The target is a helix-turn-helix transcriptional regulator from an unclassified Adlercreutzia.

Target sequence: MEERRLIGSRIAFARKAAQLNQAELGREIGVSGQTISNWETARYVPSASDVVALSKTLHCSSDFLLGLSDSFTFTQRNRSSHLR

Starting antibody Fv: VH: EVQLVQSGAEVKKPGSSVKVSCKASGYTFTEYFMHWVRQAPGQGLEWIGYIFPLVGFPKYAQKFQGRVTLTSDKSTSTAYMELSSLRSEDTAVYYCAREGQGEEALDVWGQGTTVTVSS VL: DIQMTQSPSSLSASVGDRVTITCRASEHIDKYLSWYQQKPGKVPKLLIYNAKSLAEGVPSRFSGSGSGTDFTLTISSLQPEDVATYYCQHSYNLPYTFGQGTRLEIK

Backbone model:
Amino acid sequence: MEERRLIGSRIAFARKAAQLNQAELGREIGVSGQTISNWETARYVPSASDVVALSKTLHCSSDFLLGLSDSFTFTQRNRSSHLR
Amino acid sequence: EVQLVQSGAEVKKPGSSVKVSCKASGYTFTEYFMHWVRQAPGQGLEWIGYIFPLVGFPKYAQKFQGRVTLTSDKSTSTAYMELSSLRSEDTAVYYCAREGQGEEALDVWGQGTTVTVSS
Amino acid sequence: DIQMTQSPSSLSASVGDRVTITCRASEHIDKYLSWYQQKPGKVPKLLIYNAKSLAEGVPSRFSGSGSGTDFTLTISSLQPEDVATYYCQHSYNLPYTFGQGTRLEIK
Repeated sequence: MEERRLIGSRIAFARKAAQLNQAELGREIGVSGQTISNWETARYVPSASDVVALSKTLHCSSDFLLGLSDSFTFTQRNRSSHLR
Repeated sequence: EVQLVQSGAEVKKPGSSVKVSCKASGYTFTEYFMHWVRQAPGQGLEWIGYIFPLVGFPKYAQKFQGRVTLTSDKSTSTAYMELSSLRSEDTAVYYCAREGQGEEALDVWGQGTTVTVSS
Repeated sequence: DIQMTQSPSSLSASVGDRVTITCRASEHIDKYLSWYQQKPGKVPKLLIYNAKSLAEGVPSRFSGSGSGTDFTLTISSLQPEDVATYYCQHSYNLPYTFGQGTRLEIK
């Protein structure tokens, strides 16, 4: 339950940082806006493949999304996460 | 249980700045967006901006861009709104409000801080 | 910026009446609309989010409907404690603007 809430909040943050509403994000990764809402409210947990899609689309590490890191310095847009 | 407690009323002169605090308790402060909203006397609600305390990352309504600064202190679970170059039309009650997780809506509100700008 | 226009600006109704308040967005906002109640001298309280979802602890006489640009808050049977100003707010994109408010009084 606590881990679900954390994952949900990280999705919401990363989505807003990318300037997407839930419907727009859903369209980008091939799920409904309601599915995004269900993840963000912690009603359901995204699958591993969903987390991969979120990470790629939102330019955000899966570690941040899963709460394994609090660092939001990763960005695939700059492709800087693997240069070090 | 979940509470947002704001700093006390302020009386300011035009051209000065004000910094309002909002102390959160009863929930994980860093994992919820915190919004700021104001209400001038006898008027409606006006959205100022929000911040995600874990990362910072403030966003502002264009009207306030350049005059407002939203910050937070994770160690004290406190959000701050600073408004500079105050004018009489900035006289209002200023609220902090938490965005409910996944709701895109403000589910917990602070008690409000009255800021009066007068010469 | 998306403008939110509420109708009516104010109204009076009797206890037991069905009350309808509308909110119109200047652009399509899907379901990203919330409703707030502000009783005299009190802070705002969330009633409805995502156009239709009832917030925790809100009486079932409150309901929301609509999508796109036209939204409605309904009080099925007005109670004395429902005297308040009601605000809509969108969360479709920044900025998250509020409607101008609808003041509800008891006749």

The structures and binding effects described here, however plausible, are predictions and not measurements.

The first trial makes the substitution H:Q101F in CDR-H3. (H: and L: mark the antibody's heavy and light chains, target residues have no prefix, and each chain is numbered sequentially.) In the template, meaning the best design so far, the glutamine rests against R5 and hydrogen-bonds to its backbone. The H:Q101F variant, modelled in complex with the target, is seemingly a weaker binder. The ring touches R5, S9, E40, T41 and A42, but the hydrogen bond is gone, and H:E31 and H:L54 lose their contacts with R10. A bulky, rigid ring probably fits here only by disturbing its neighbours.

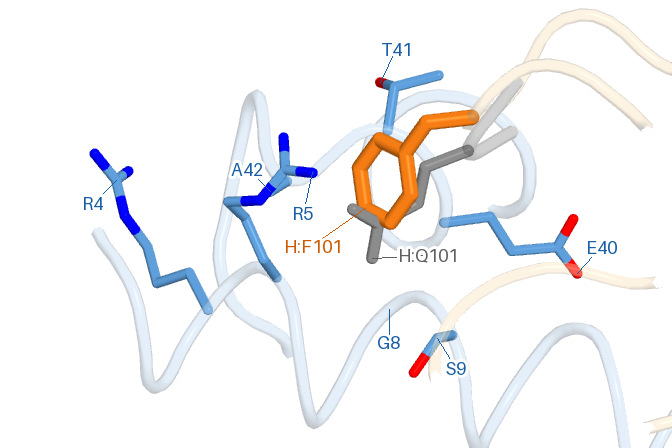
H:Q101F near R5, S9, E40, T41 and A42, with the old side chain gray, the new one orange and target residues blue. Here and below, any dashes link polar atoms that lie close in one sampled model; the text goes by what most predictions agree on, which may be fewer bonds.

Next comes H:F57S in CDR-H2, where the phenylalanine lies against F13 and A17 on a target helix. As long as H:F57S is included, the binder is expected to underperform the template. Serine still reaches F13 but not A17, and nearby H:V55 parts from F72. A small polar side chain likely covers this hydrophobic patch too poorly.

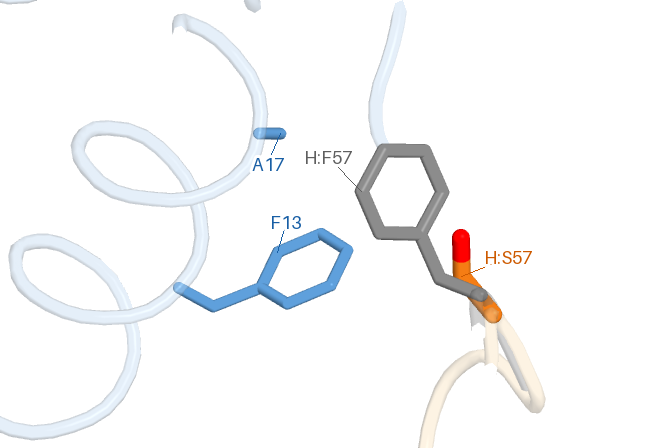
H:F57S, shown with target residues F13 and A17.

Also in CDR-H2, H:Y50H replaces a tyrosine that packs against K16. The prediction is that H:Y50H may render the binder far less potent than the template. Histidine only grazes K16, and no other contacts change. The larger tyrosine ring probably supports the lysine's hydrocarbon stem, holding it in place for its salt bridges with H:E99 and H:E104.

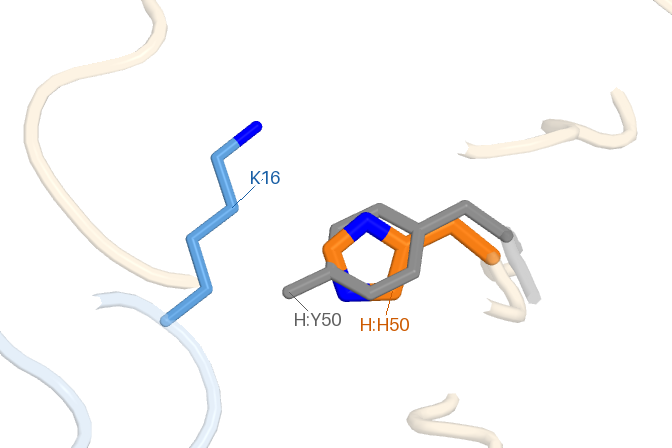
H:Y50H beside target residue K16.

The trial of H:Y32H changes a CDR-H1 tyrosine that has no lasting contact with the target. Grafting H:Y32H onto the template improves its predicted grip, and the substitution is carried forward. The histidine merely brushes R5, so the benefit is probably indirect. H:Q101 gains a hydrogen bond to S9 and contact with T41, and H:E31 now bonds to S9 through its backbone. These adjustments apparently outweigh the packing lost between H:V55 and F64 and between L:Y32 and A23.

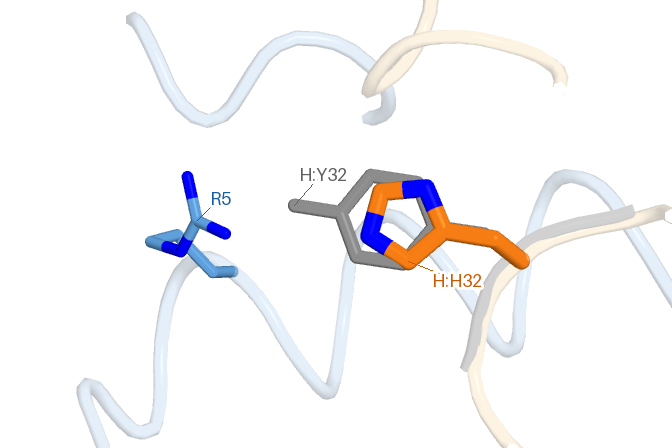
H:Y32H, shown with target residue R5.

In CDR-H3, H:G102S adds a side chain to a glycine that skims Q22, E40 and T41. As a result of H:G102S, predicted affinity decreases sharply. The antibody shifts on the target, the serine keeps only a faint contact with T41, and H:E31 loses its hydrogen bond to S9 and its salt bridge with R10. The loop may lack room for a side chain, or may need a backbone shape that only glycine adopts easily.

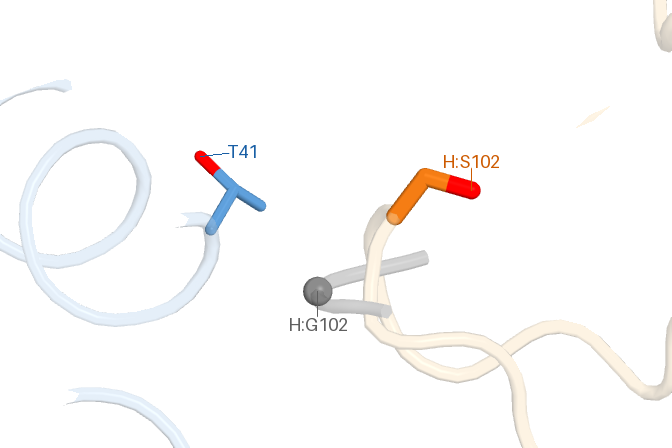
H:G102S near target residue T41, with the old binder laid onto the new pose.

Back in CDR-H1, H:E31M replaces a glutamate that touches L6, forms a salt bridge with R10 and hydrogen-bonds to S9 through its backbone. Relative to the template, H:E31M makes the modelled interaction stronger, so it joins H:Y32H in the template. Methionine keeps the backbone bond and lies along R5, L6 and S9. Elsewhere, L:Y32 regains A23, while H:Q101 lets go of S9 and T41. Uncharged packing along this helix seems worth more than the salt bridge, perhaps because pairing charges means stripping water from them.

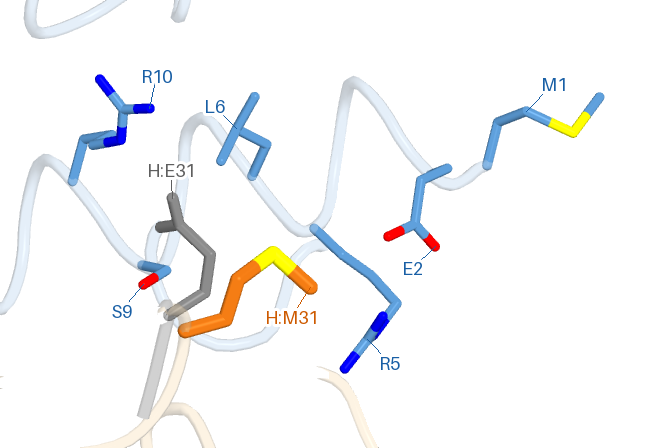
H:E31M among target residues R5, L6, S9 and R10.

H:G102A puts a methyl group on the CDR-H3 glycine, which now lightly touches Q22, S37, E40 and T41. Modelled in complex with the target, this variant appears to be a much weaker binder than the template. Alanine makes no stable contact, and packing is lost between H:Q101 and R5 and between L:Y32 and A23. The trouble with serine was therefore probably not its hydroxyl, since even a methyl group seems too much.

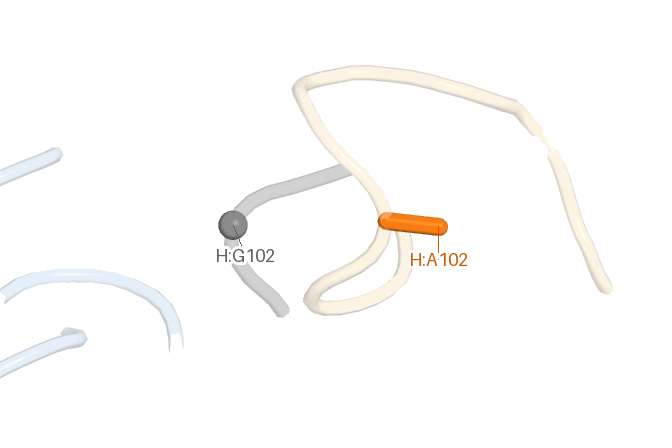
H:G102A, with the old binder laid onto the new pose and no target residue near enough to draw.

On the light chain, L:Y96V shortens a CDR-L3 tyrosine that only just reaches K16. With L:Y96V included, the binder is predicted to fall behind the template. Valine has no consistent contact with the target, and L:Y32 stops packing against N21 and A23. The large ring may brace neighbouring loops, which would let it matter despite so little direct contact.

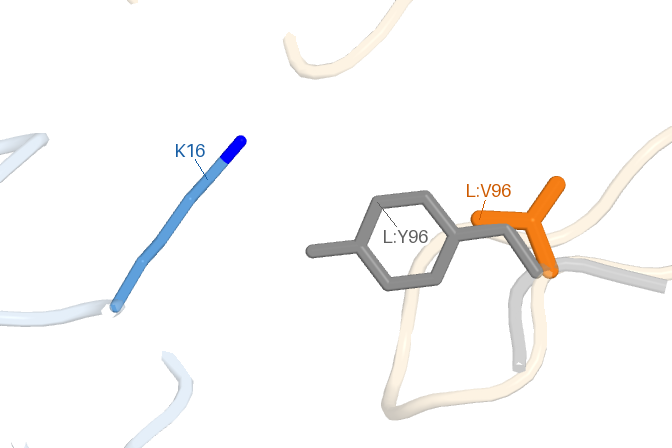
L:Y96V, shown with target residue K16.

H:Q101L revisits the CDR-H3 glutamine, which at this stage packs against R5 and hydrogen-bonds to it and to the backbones of R5 and E40. By prediction, H:Q101L may leave the binder about as potent as the template, which keeps its glutamine. Leucine gives up the hydrogen bonds and leans on R5 and S9. Packing can apparently stand in for those bonds, which suggests that phenylalanine's problem was size or shape.

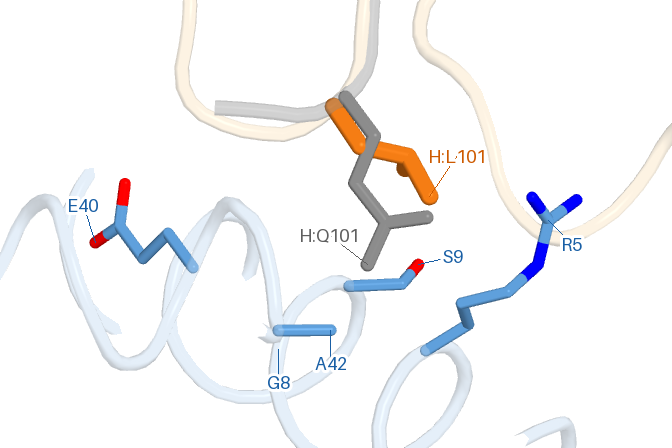
H:Q101L near target residues R5, G8, S9, E40 and A42.

One position earlier, H:G100A replaces a glycine that makes no regular contact with the target. Adding H:G100A to the template tightens its computed grip, and the substitution is kept. Alanine does not engage the target either, but the backbone of H:G102 gains a hydrogen bond to Q22. Alanine allows fewer backbone shapes than glycine, so it may settle CDR-H3 in a form suited to that bond. Two glycines in one loop can thus respond very differently to the same change.

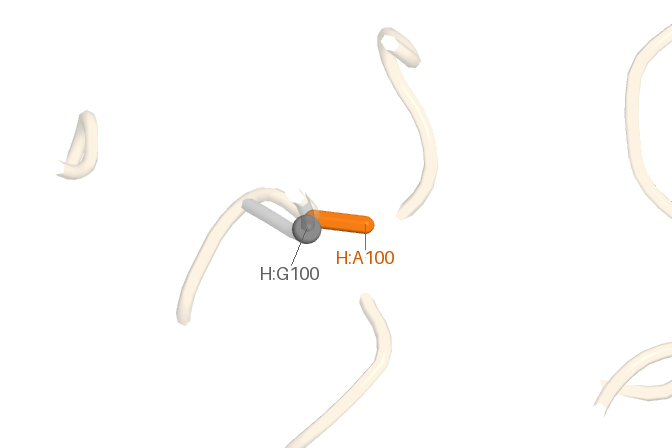
H:G100A, with no target residue close enough to be drawn.

In CDR-L1, L:Y32F removes the hydroxyl from a tyrosine that sits against N21 and A23 and hydrogen-bonds to the A23 backbone. After L:Y32F, predicted affinity holds, and the template stays as it is. Phenylalanine lacks the hydrogen bond but covers N21, Q22 and A23. The ring probably provides most of what this position contributes.

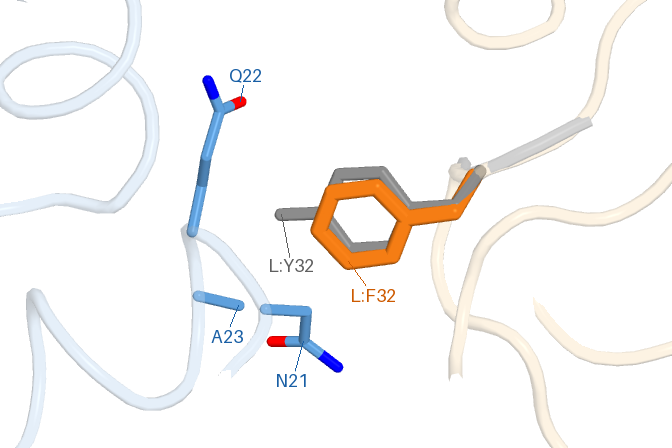
L:Y32F beside target residues N21, Q22 and A23.

H:M31Y places an aromatic ring in CDR-H1, where methionine contacts R5, L6 and S9 and makes a backbone hydrogen bond to S9. Relative to the template, H:M31Y makes the computed interaction neither stronger nor weaker, and it is not adopted. Tyrosine retains the packing and extends to E2, with which it forms a hydrogen bond, but the bond to S9 disappears. Gain and loss may roughly cancel.

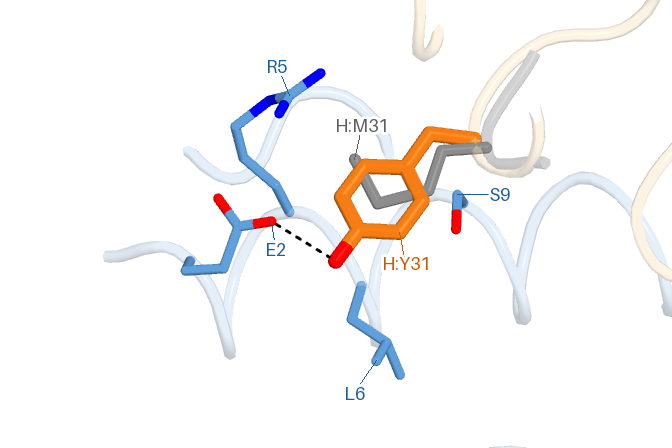
H:M31Y among target residues E2, R5, L6 and S9.

The trial of H:L54M alters a CDR-H2 leucine nestled against R10, F64 and D70. The modelled H:L54M variant is seemingly no different as a binder, so the template retains leucine. Methionine keeps R10 and exchanges F64 and D70 for L6. Nearby, H:H32 gains a hydrogen bond to R5 while H:M31 loses its bond to S9. The two hydrophobic side chains appear to find different arrangements of similar value.

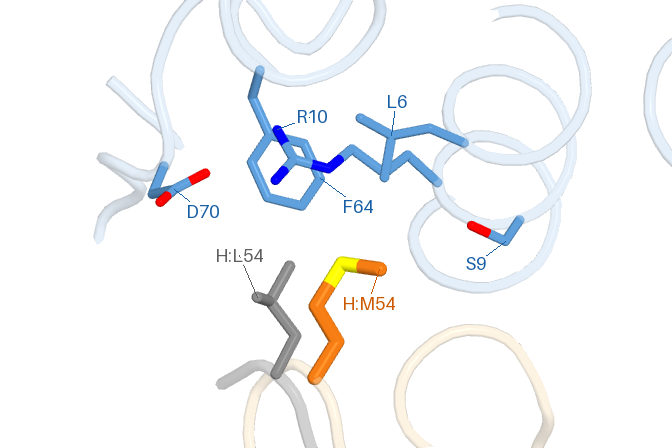
H:L54M, shown with target residues L6, S9, R10, F64 and D70.

H:G102F introduces a large ring at the CDR-H3 glycine whose backbone now bonds to Q22. As long as H:G102F is present, the binder is expected to fall far short of the template. The ring finds no firm contact, the Q22 bond vanishes, and H:Q101 loses its bond to the E40 backbone. A new hydrogen bond from H:E103 to S37 does not compensate. As with serine and alanine, the likely cause is having a side chain here at all.

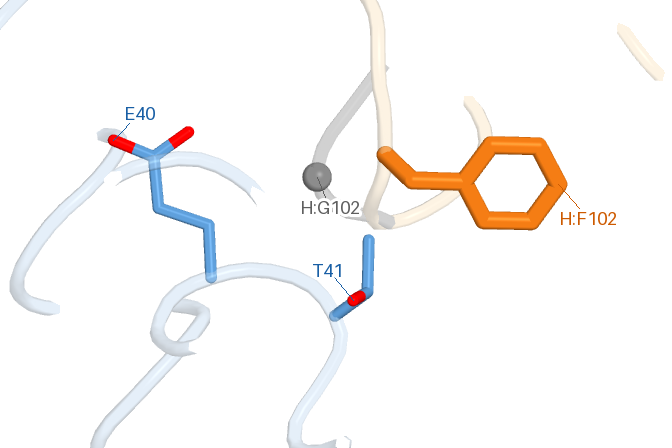
H:G102F near target residues E40 and T41.

H:F33E puts a negative charge in CDR-H1, in place of a ring that presses against F13 and K16. The prediction suggests that H:F33E renders the binder much less potent than the template. Glutamate forms a salt bridge with K16 but leaves F13, while H:M31 loses S9 and H:G102 loses Q22. K16 already has acidic partners, so another probably adds too little to repay the lost aromatic packing.

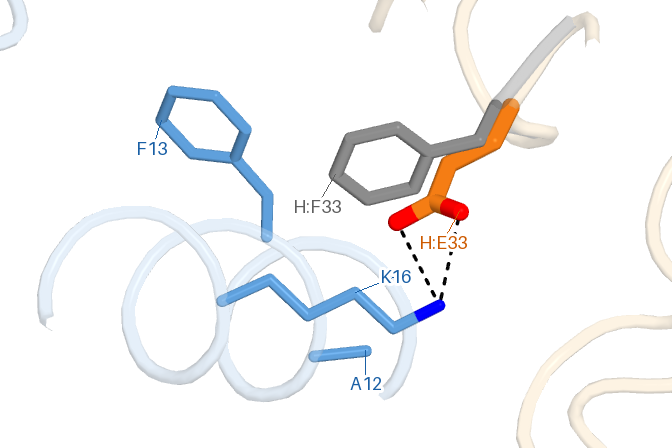
H:F33E beside target residues A12, F13 and K16.

H:M31L brings a branched side chain to the CDR-H1 position where methionine lies along R5, L6 and S9 and bonds to S9 through its backbone. Grafting H:M31L onto the template leaves its predicted grip essentially unchanged, and methionine stays. Leucine reproduces those contacts. H:H32 and H:Q101 gain hydrogen bonds to R5, and H:V55 touches F64 again, without evident benefit. The position seems to accept a range of sizeable uncharged side chains.

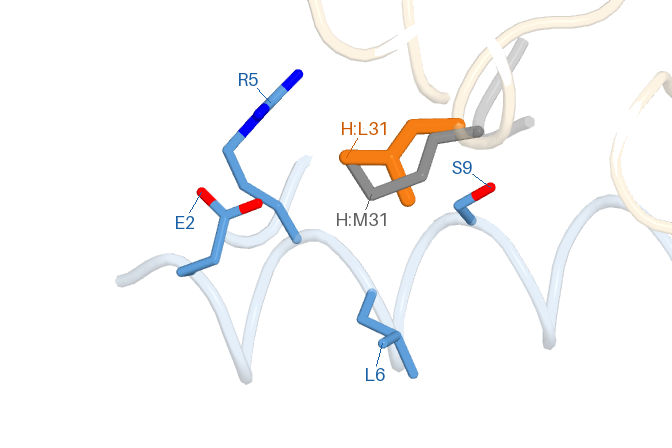
H:M31L among target residues E2, R5, L6 and S9.

The best design overall is H:E31M+H:Y32H+H:G100A. Its interface is modelled with confidence, and it is predicted to bind far better than the starting antibody.

Final sequence: VH: EVQLVQSGAEVKKPGSSVKVSCKASGYTFTMHFMHWVRQAPGQGLEWIGYIFPLVGFPKYAQKFQGRVTLTSDKSTSTAYMELSSLRSEDTAVYYCAREAQGEEALDVWGQGTTVTVSS VL: DIQMTQSPSSLSASVGDRVTITCRASEHIDKYLSWYQQKPGKVPKLLIYNAKSLAEGVPSRFSGSGSGTDFTLTISSLQPEDVATYYCQHSYNLPYTFGQGTRLEIK

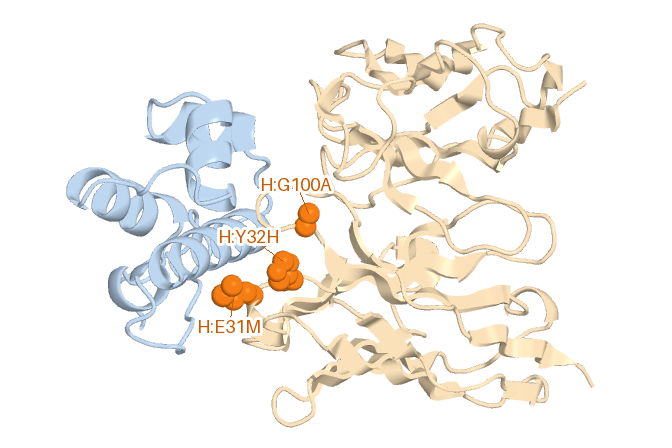
The whole final complex, with the target pale blue, the binder pale orange and the side chains of H:E31M+H:Y32H+H:G100A as orange spheres.

The predictions favor a binder that meets the helix bearing F13, K16 and A17 with aromatic rings, namely H:F33, H:Y50, H:F52 and H:F57. Beside them, H:E99 and H:E104 form salt bridges with K16, and H:E104 also with R15, though no trial tests these acids. Along R5, L6 and S9, position H:31 does better with methionine, leucine or tyrosine than with glutamate. Histidine is preferred to tyrosine at H:32, and either leucine or methionine serves at H:54. On the light chain, tyrosine or phenylalanine suits L:32 against N21 and A23, and tyrosine is favored over valine at L:96.

In CDR-H3, the predictions favor alanine at H:100, glutamine or leucine at H:101 and, above all, glycine at H:102, whose backbone bonds to Q22. They argue against a side chain at H:102, a phenylalanine at H:101, and trading the rings around F13 and K16 for smaller or more polar residues, even when the trade offers a new salt bridge.